Q: The target is a DUF1653 domain-containing protein: MTVVKRQFYKNHKPNGDEYMFHLARDSESGEVFVIRQADYMVDGGNETSMSLYEFLAGGGNRQNALLQLIGSLVPE

The starting binder is a nanobody, numbered sequentially along its chain: QLQLVESGGGLVQAGGSLRLSCTASGSTYVMGWFRQGPGKEREFVAYIFDDGISAYYADSVKGRFTISRDNAKNTLYLQMNSLKSEDTAVYYCAALASPRNAKIVWGKGTRVTVSS

Predicted structure:
Amino acid sequence: MTVVKRQFYKNHKPNGDEYMFHLARDSESGEVFVIRQADYMVDGGNETSMSLYEFLAGGGNRQNALLQLIGSLVPE
Amino acid sequence: QLQLVESGGGLVQAGGSLRLSCTASGSTYVMGWFRQGPGKEREFVAYIFDDGISAYYADSVKGRFTISRDNAKNTLYLQMNSLKSEDTAVYYCAALASPRNAKIVWGKGTRVTVSS
Repeated sequence: MTVVKRQFYKNHKPNGDEYMFHLARDSESGEVFVIRQADYMVDGGNETSMSLYEFLAGGGNRQNALLQLIGSLVPE
Repeated sequence: QLQLVESGGGLVQAGGSLRLSCTASGSTYVMGWFRQGPGKEREFVAYIFDDGISAYYADSVKGRFTISRDNAKNTLYLQMNSLKSEDTAVYYCAALASPRNAKIVWGKGTRVTVSS
């Protein structure tokens, strides 16, 4: 399984923690999903995945950033 | 294979209203509208969840456009009011065909022209 991903949103917290969101595609299946990567200042980080359905239940800045990216990637 | 067909586009004067429809060939999860103006990238307009209640809009259309859906008819609507020349675009219906690791399905588009 090969995953190709592109960061579309990053949030810096004052304490140094970072949260990044990536649009990801499994190159074999063609399925698209979101990866949330948390980089904690004190304790390293973690990475989770979620479906587009799960991610879009928000309507905030990070959802808007994803939707703008999706629009810019549509061919023709 | 899920298919989406838009209709309702046309020529309308600025300040006018228009209602777009998009019929899906089967059940969908999140549905939405994007638009592409001349020489521009396709941009987000609005999306709505399969509950028919949770709806979200781009800032440029908030308060003027209303997205809705009728799940019994597998049909998505966009009511466009107070239209401006900058709303001129081809409007595309989009849908998630699957709740996990989804592929996005696109319609062929319907053209809206807003004249001054």

A: Every structure and every shift in binding discussed here is a computed prediction, unconfirmed by measurement.

Q: If we put isoleucine in place of the binder's Val30, do we lose affinity?

A: No, we are predicted to gain it. Valine rests against the target's Tyr53. Isoleucine keeps that contact and also reaches Leu56 on the same helix, so its extra carbon probably buries more hydrophobic surface. This design becomes the reference, the best so far and the one we build on.

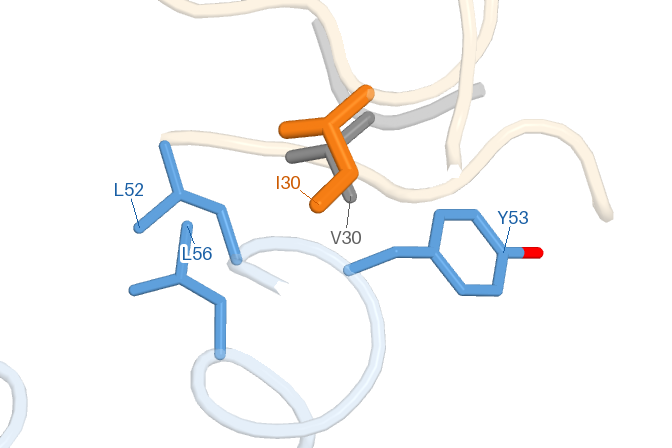
Isoleucine in place of Val30, with the old side chain gray, the new one orange and target residues Leu52, Tyr53 and Leu56 blue. In every panel, a dashed line is a polar contact in that particular model; only those that persist from model to model count as bonds in the text.

Q: Can the design with methionine in place of Phe49 out-bind the reference?

A: No, the prediction is a tie. Methionine meets the same target residues as phenylalanine, Tyr53, Leu56 and Ala57, which suggests that this patch does not require an aromatic ring. Elsewhere, the binder's Phe34 loses touch with the target's Ile70. The reference stands.

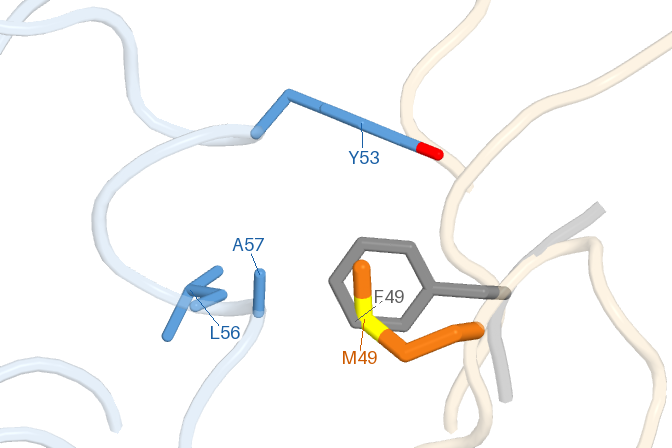
Methionine in place of Phe49, beside target residues Tyr53, Leu56 and Ala57.

Q: Up, down, or flat: binding with isoleucine in place of Tyr56?

A: Sharply down, by prediction. The tyrosine lies against the target's loop at Gly58 and Gly59 and hydrogen-bonds to the Gly58 backbone. Glycines leave the backbone exposed, which may suit a flat ring better than a branched chain, but the new design has no dependable structure to confirm that. Tyrosine stays.

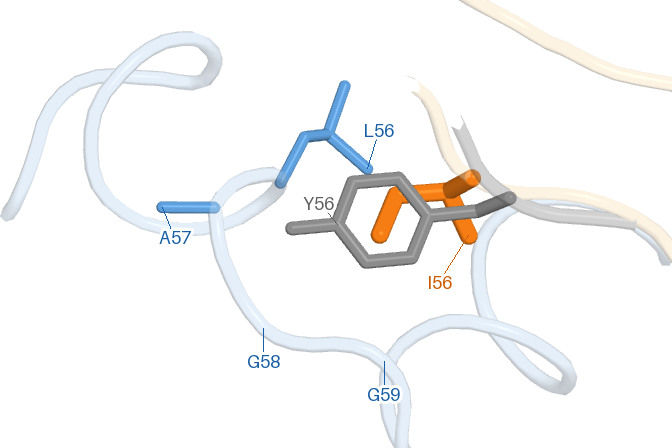
Isoleucine in place of Tyr56, with target residues Leu56 through Gly59.

Q: With alanine in place of Asp50, does the binder still hold onto the target as well as before?

A: No, it is expected to hold on less well. Aspartate touches the target's Tyr53 and forms a hydrogen bond with it, whereas alanine finds no lasting partner. Losing that bond is the likely cost, and we keep aspartate.

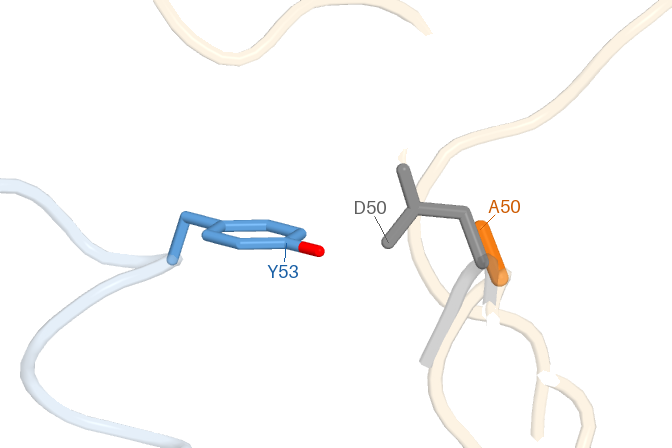
Alanine in place of Asp50, shown with the target's Tyr53.

Q: Is the design with tryptophan in place of Phe49 predicted to bind more strongly?

A: No, it is predicted to bind far more weakly. Phenylalanine fits against the target's Tyr53, Leu56 and Ala57, while the tryptophan design cannot be placed reliably. The double ring may be too bulky for this spot on the helix. It is dropped.

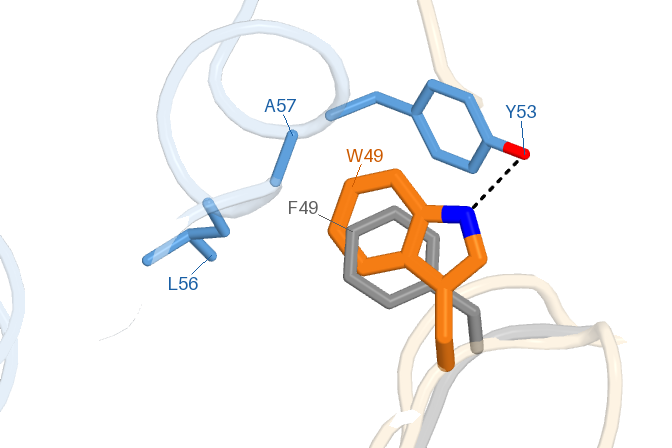
Tryptophan in place of Phe49, with target residues Tyr53, Leu56 and Ala57.

Q: What happens to affinity when arginine is introduced in place of Tyr47?

A: Computed affinity holds steady. Tyrosine hydrogen-bonds to the target's backbone at Leu56 and Gly58 and leans on Leu56 and Leu67. Arginine, also a hydrogen-bond donor, keeps both bonds but gives up Leu67, while the binder's Leu96 picks up the target's Tyr53. The preserved bonds may explain the tie. The reference retains tyrosine.

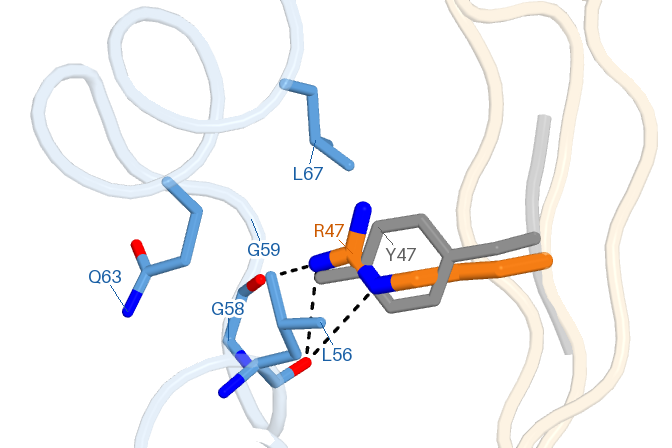
Arginine in place of Tyr47, with target residues including Leu56, Gly58 and Leu67.

Q: If we put phenylalanine in place of Tyr47, do we lose affinity?

A: Yes, predicted affinity falls steeply, so tyrosine remains. No trustworthy arrangement of the complex emerges, but the only chemical difference is the missing hydroxyl. Together with the arginine result, this suggests that the hydrogen bonds to the target's backbone matter more than the ring.

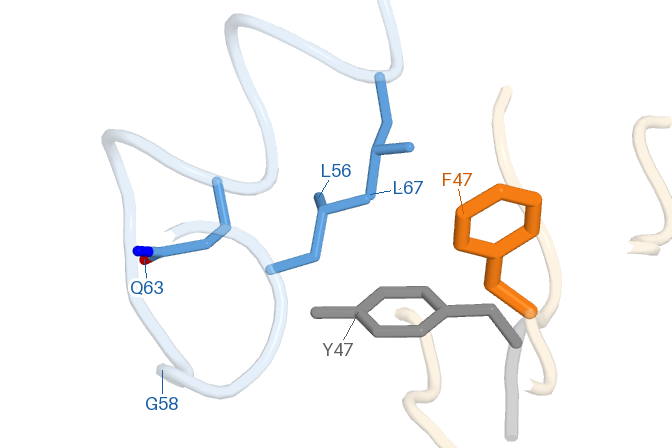
Phenylalanine in place of Tyr47, with target residues Leu56, Gly58, Gln63 and Leu67.

Q: Can the design with alanine in place of Ile104 out-bind the reference?

A: No, it falls far short in the prediction and is set aside. Isoleucine makes a hydrophobic contact with the target's Ile70. Alanine is probably too short to supply it, although how this design would sit is uncertain.

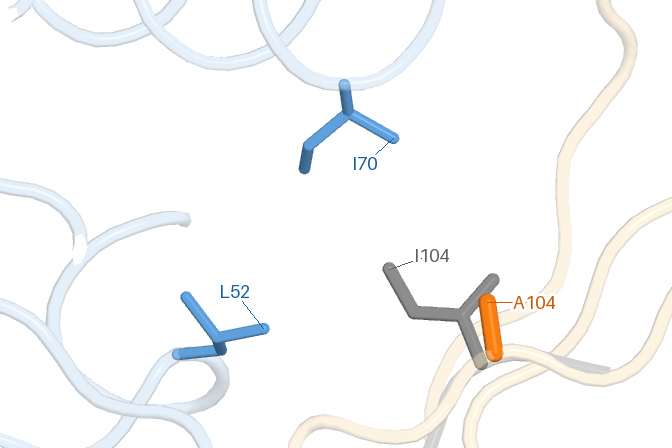
Alanine in place of Ile104, laid onto the reference's pose, with target residues Leu52 and Ile70.

Q: Up, down, or flat: binding with glycine in place of Ala102?

A: Up, as modelled. Alanine presses on the target's Val32 and Leu52, which glycine only grazes. Nearby, the binder's Pro99 gains a backbone hydrogen bond to the target's Ser51, and the binder's Asn101 gains contact with the target's Glu31. A smaller, more flexible residue may let this binder loop settle better. This is the new reference.

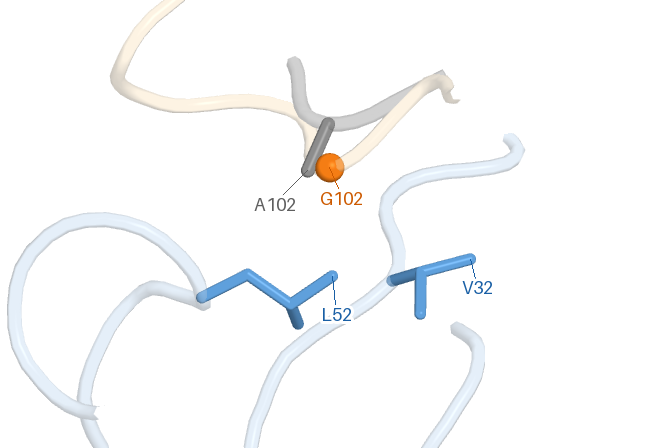
Glycine in place of Ala102, beside target residues Val32 and Leu52.

Q: With serine in place of Asn101, does the binder still hold on as well as before?

A: Yes, just as well, according to the prediction. Asparagine touches the target's Glu31 and shares a backbone-to-backbone hydrogen bond with Val32. Serine merely brushes both, so these strand contacts seem to contribute little. The reference is unchanged.

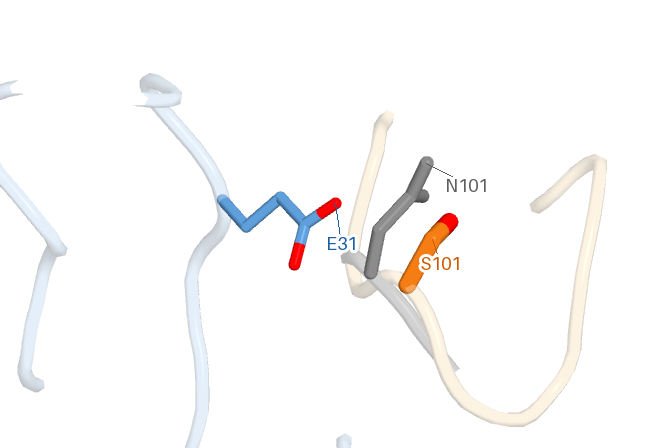
Serine in place of Asn101, shown with the target's Glu31.

Q: Is the design with leucine in place of Phe49 predicted to bind more strongly?

A: Yes, it appears to, and it becomes the reference. Of phenylalanine's target partners, Tyr53, Leu56 and Ala57, leucine keeps only Ala57. The binder's Tyr56 and Trp106 also lose contact with the target's Gly58 and Ile70, respectively. These contacts do not explain the gain.

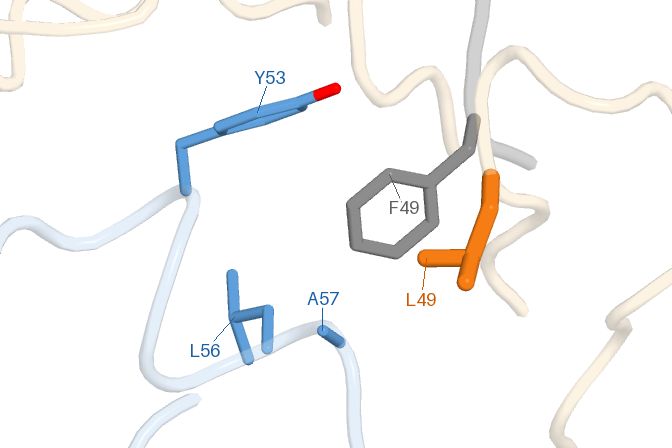
Leucine in place of Phe49, with target residues Tyr53, Leu56 and Ala57.

Q: What happens to affinity when phenylalanine is introduced in place of Gly102?

A: Predicted affinity falls a long way. Where glycine skims the target's Val32 and Leu52, the ring lies against both and reaches Ile70. However, the binder loses the hydrogen bonds from its Tyr47 and Pro99 to the target's Gly58 and Ser51, and its Leu96 parts from the target's Tyr53. Bulk here seems to push other contacts apart, so glycine stays.

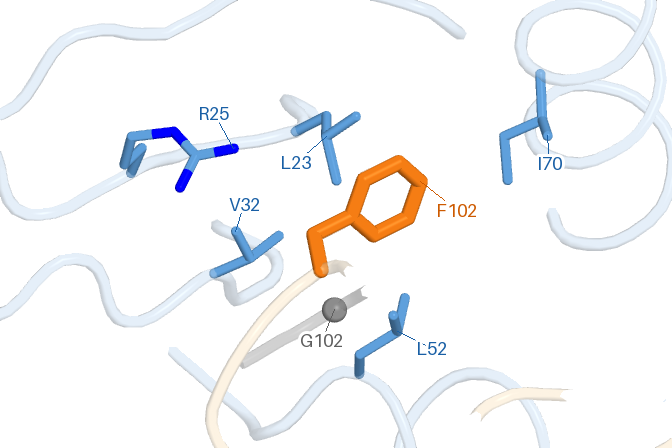
Phenylalanine in place of Gly102, with the old binder laid onto the new pose and target residues including Val32, Leu52 and Ile70.

Q: If we put glycine in place of Tyr47, do we lose affinity?

A: Yes, a large loss is predicted, and the binder's position becomes unclear. Glycine has no side chain to bond with the target's backbone at Leu56 and Gly58 or to cover Leu67, which probably accounts for the loss. We keep tyrosine.

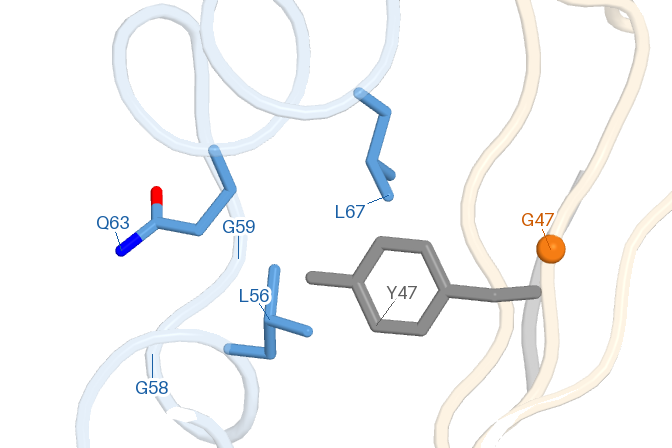
Glycine in place of Tyr47, with target residues including Leu56, Gly58 and Leu67.

Q: Can the design with threonine in place of Ile104 out-bind the reference?

A: No, it is computed to fall far short. Threonine loses the target's Ile70 and finds no stable substitute. The binder's Phe44 gains the target's Asn64, but its Pro99 loses the bond to Ser51. Threonine is branched like isoleucine but shorter and polar, so, as with alanine, hydrophobic reach is probably what is missing. Isoleucine stays.

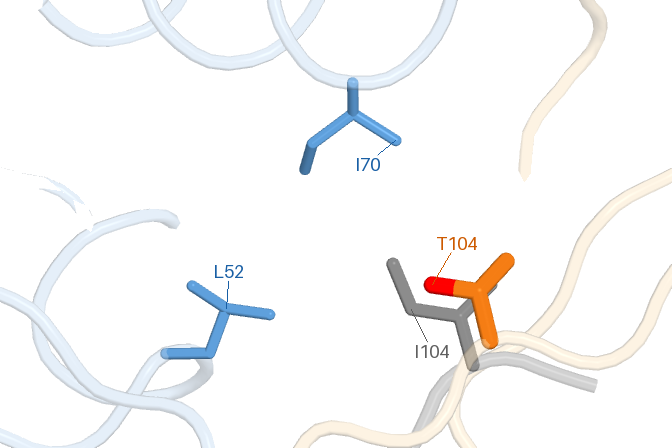
Threonine in place of Ile104, with target residues Leu52 and Ile70.

Q: Up, down, or flat: binding with methionine in place of Tyr56?

A: Down, in the prediction, so it is not kept. In this reference, tyrosine touches only the target's Gly59, while methionine touches Gly59, Gly60 and Gln63. The wider contact does not account for a loss, though a flexible chain may suit this loop less than a rigid ring.

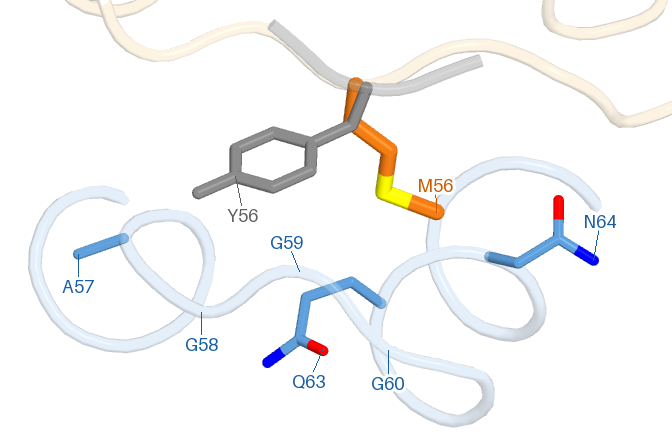
Methionine in place of Tyr56, with target residues including Gly59, Gly60 and Gln63.

Q: With asparagine in place of Leu96, does the binder still hold on as well as before?

A: No, its modelled hold is much weaker. Leucine nestles against the target's Leu52 and Tyr53. The asparagine design yields no convincing placement, but a polar amide is plausibly a poor match for that hydrophobic surface. Leucine remains.

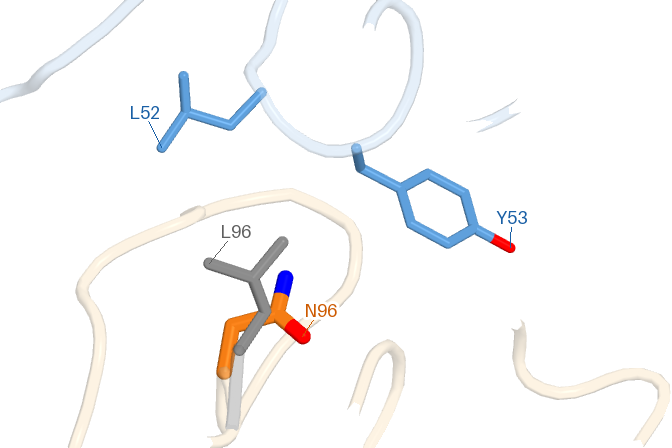
Asparagine in place of Leu96, laid onto the reference's pose, with target residues Leu52 and Tyr53.

Q: Is the design with aspartate in place of Tyr56 predicted to bind more strongly?

A: No, it is predicted to bind far more weakly and is discarded. Aspartate trades tyrosine's contact with the target's Gly59 for a hydrogen bond to the Gly60 backbone. Meanwhile, the binder's Tyr47 loses its bond to Gly58, and its Leu96 and Asn101 leave the target's Tyr53 and Glu31. The new bond apparently cannot repay that disruption.

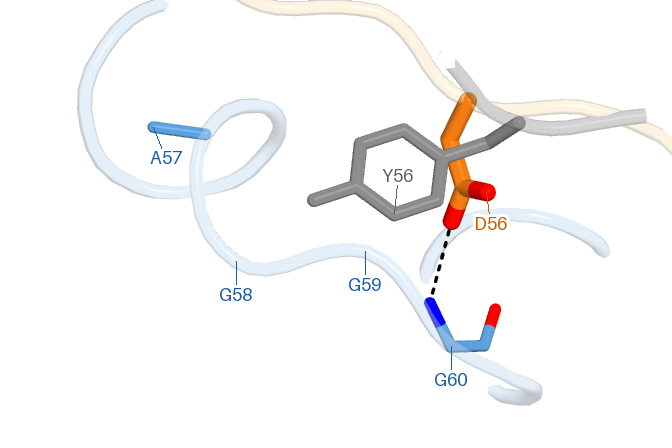
Aspartate in place of Tyr56, with target residues Ala57 through Gly60.

Q: What happens to affinity with serine in place of Asn101, now that the binder carries Leu49?

A: Predicted affinity again holds steady. Serine loses the target's Glu31 but keeps the backbone bond with Val32, which needs no particular side chain. The binder's Trp106 regains the target's Ile70, while its Leu96 and Pro99 lose their links to the target's Leu52 and Ser51. These shifts may be minor or may cancel out. Asparagine is retained.

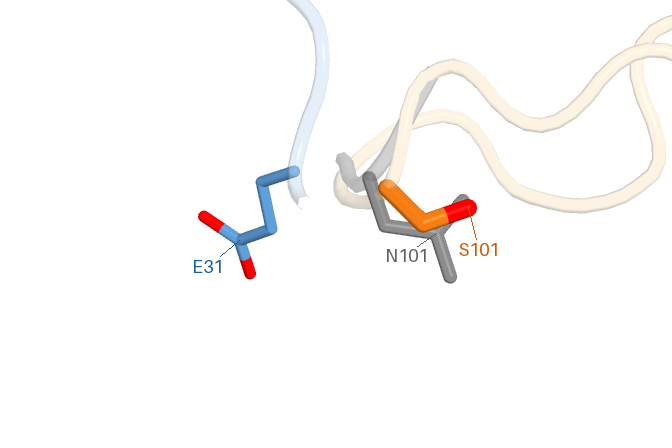
Serine in place of Asn101, drawn with the target's Glu31.

Q: Which design comes out best overall?

A: The one with isoleucine in place of Val30, leucine in place of Phe49 and glycine in place of Ala102: QLQLVESGGGLVQAGGSLRLSCTASGSTYIMGWFRQGPGKEREFVAYILDDGISAYYADSVKGRFTISRDNAKNTLYLQMNSLKSEDTAVYYCAALASPRNGKIVWGKGTRVTVSS

It is predicted to bind far better than the starting nanobody, with moderate confidence in the modelled interface.

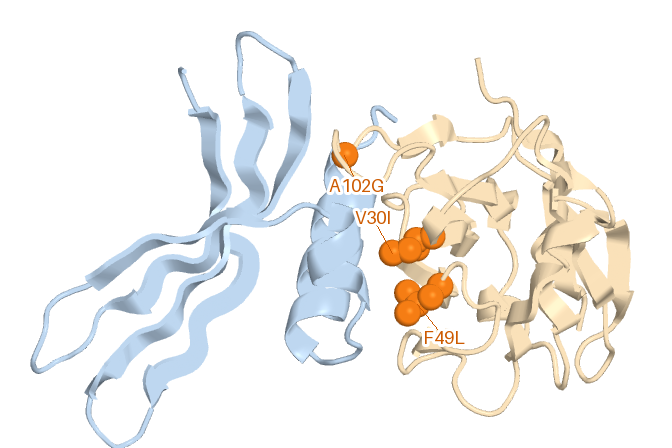
The whole final complex, with the target pale blue, the binder pale orange and the side chains that differ from the start as orange spheres.

Q: What does this target want from a binder?

A: The predictions favor sizeable hydrophobic side chains against its helices: the binder's Ile30 on the target's Tyr53 and Leu56, Leu96 on Leu52 and Tyr53, and Ile104 on Ile70. They also favor a hydrogen-bond donor at binder position 47, tyrosine or arginine, for the target's backbone at Leu56 and Gly58. The binder's Asp50 suits the target's Tyr53, and its Tyr56 suits the glycine-rich loop better than any replacement tried.

Leucine does best at binder position 49 and glycine at 102, while 101 accepts asparagine or serine. The binder's Tyr29, Phe34, Glu41, Arg42, Phe44, Pro99 and Trp106 also touch the target, but their preferences are untested.

The predictions argue against tryptophan at 49, a bulky ring at 102, removing the hydrogen-bonding groups at 47 or 50, a polar residue at 96 and a short one at 104. Touching more of the target does not by itself improve predicted binding.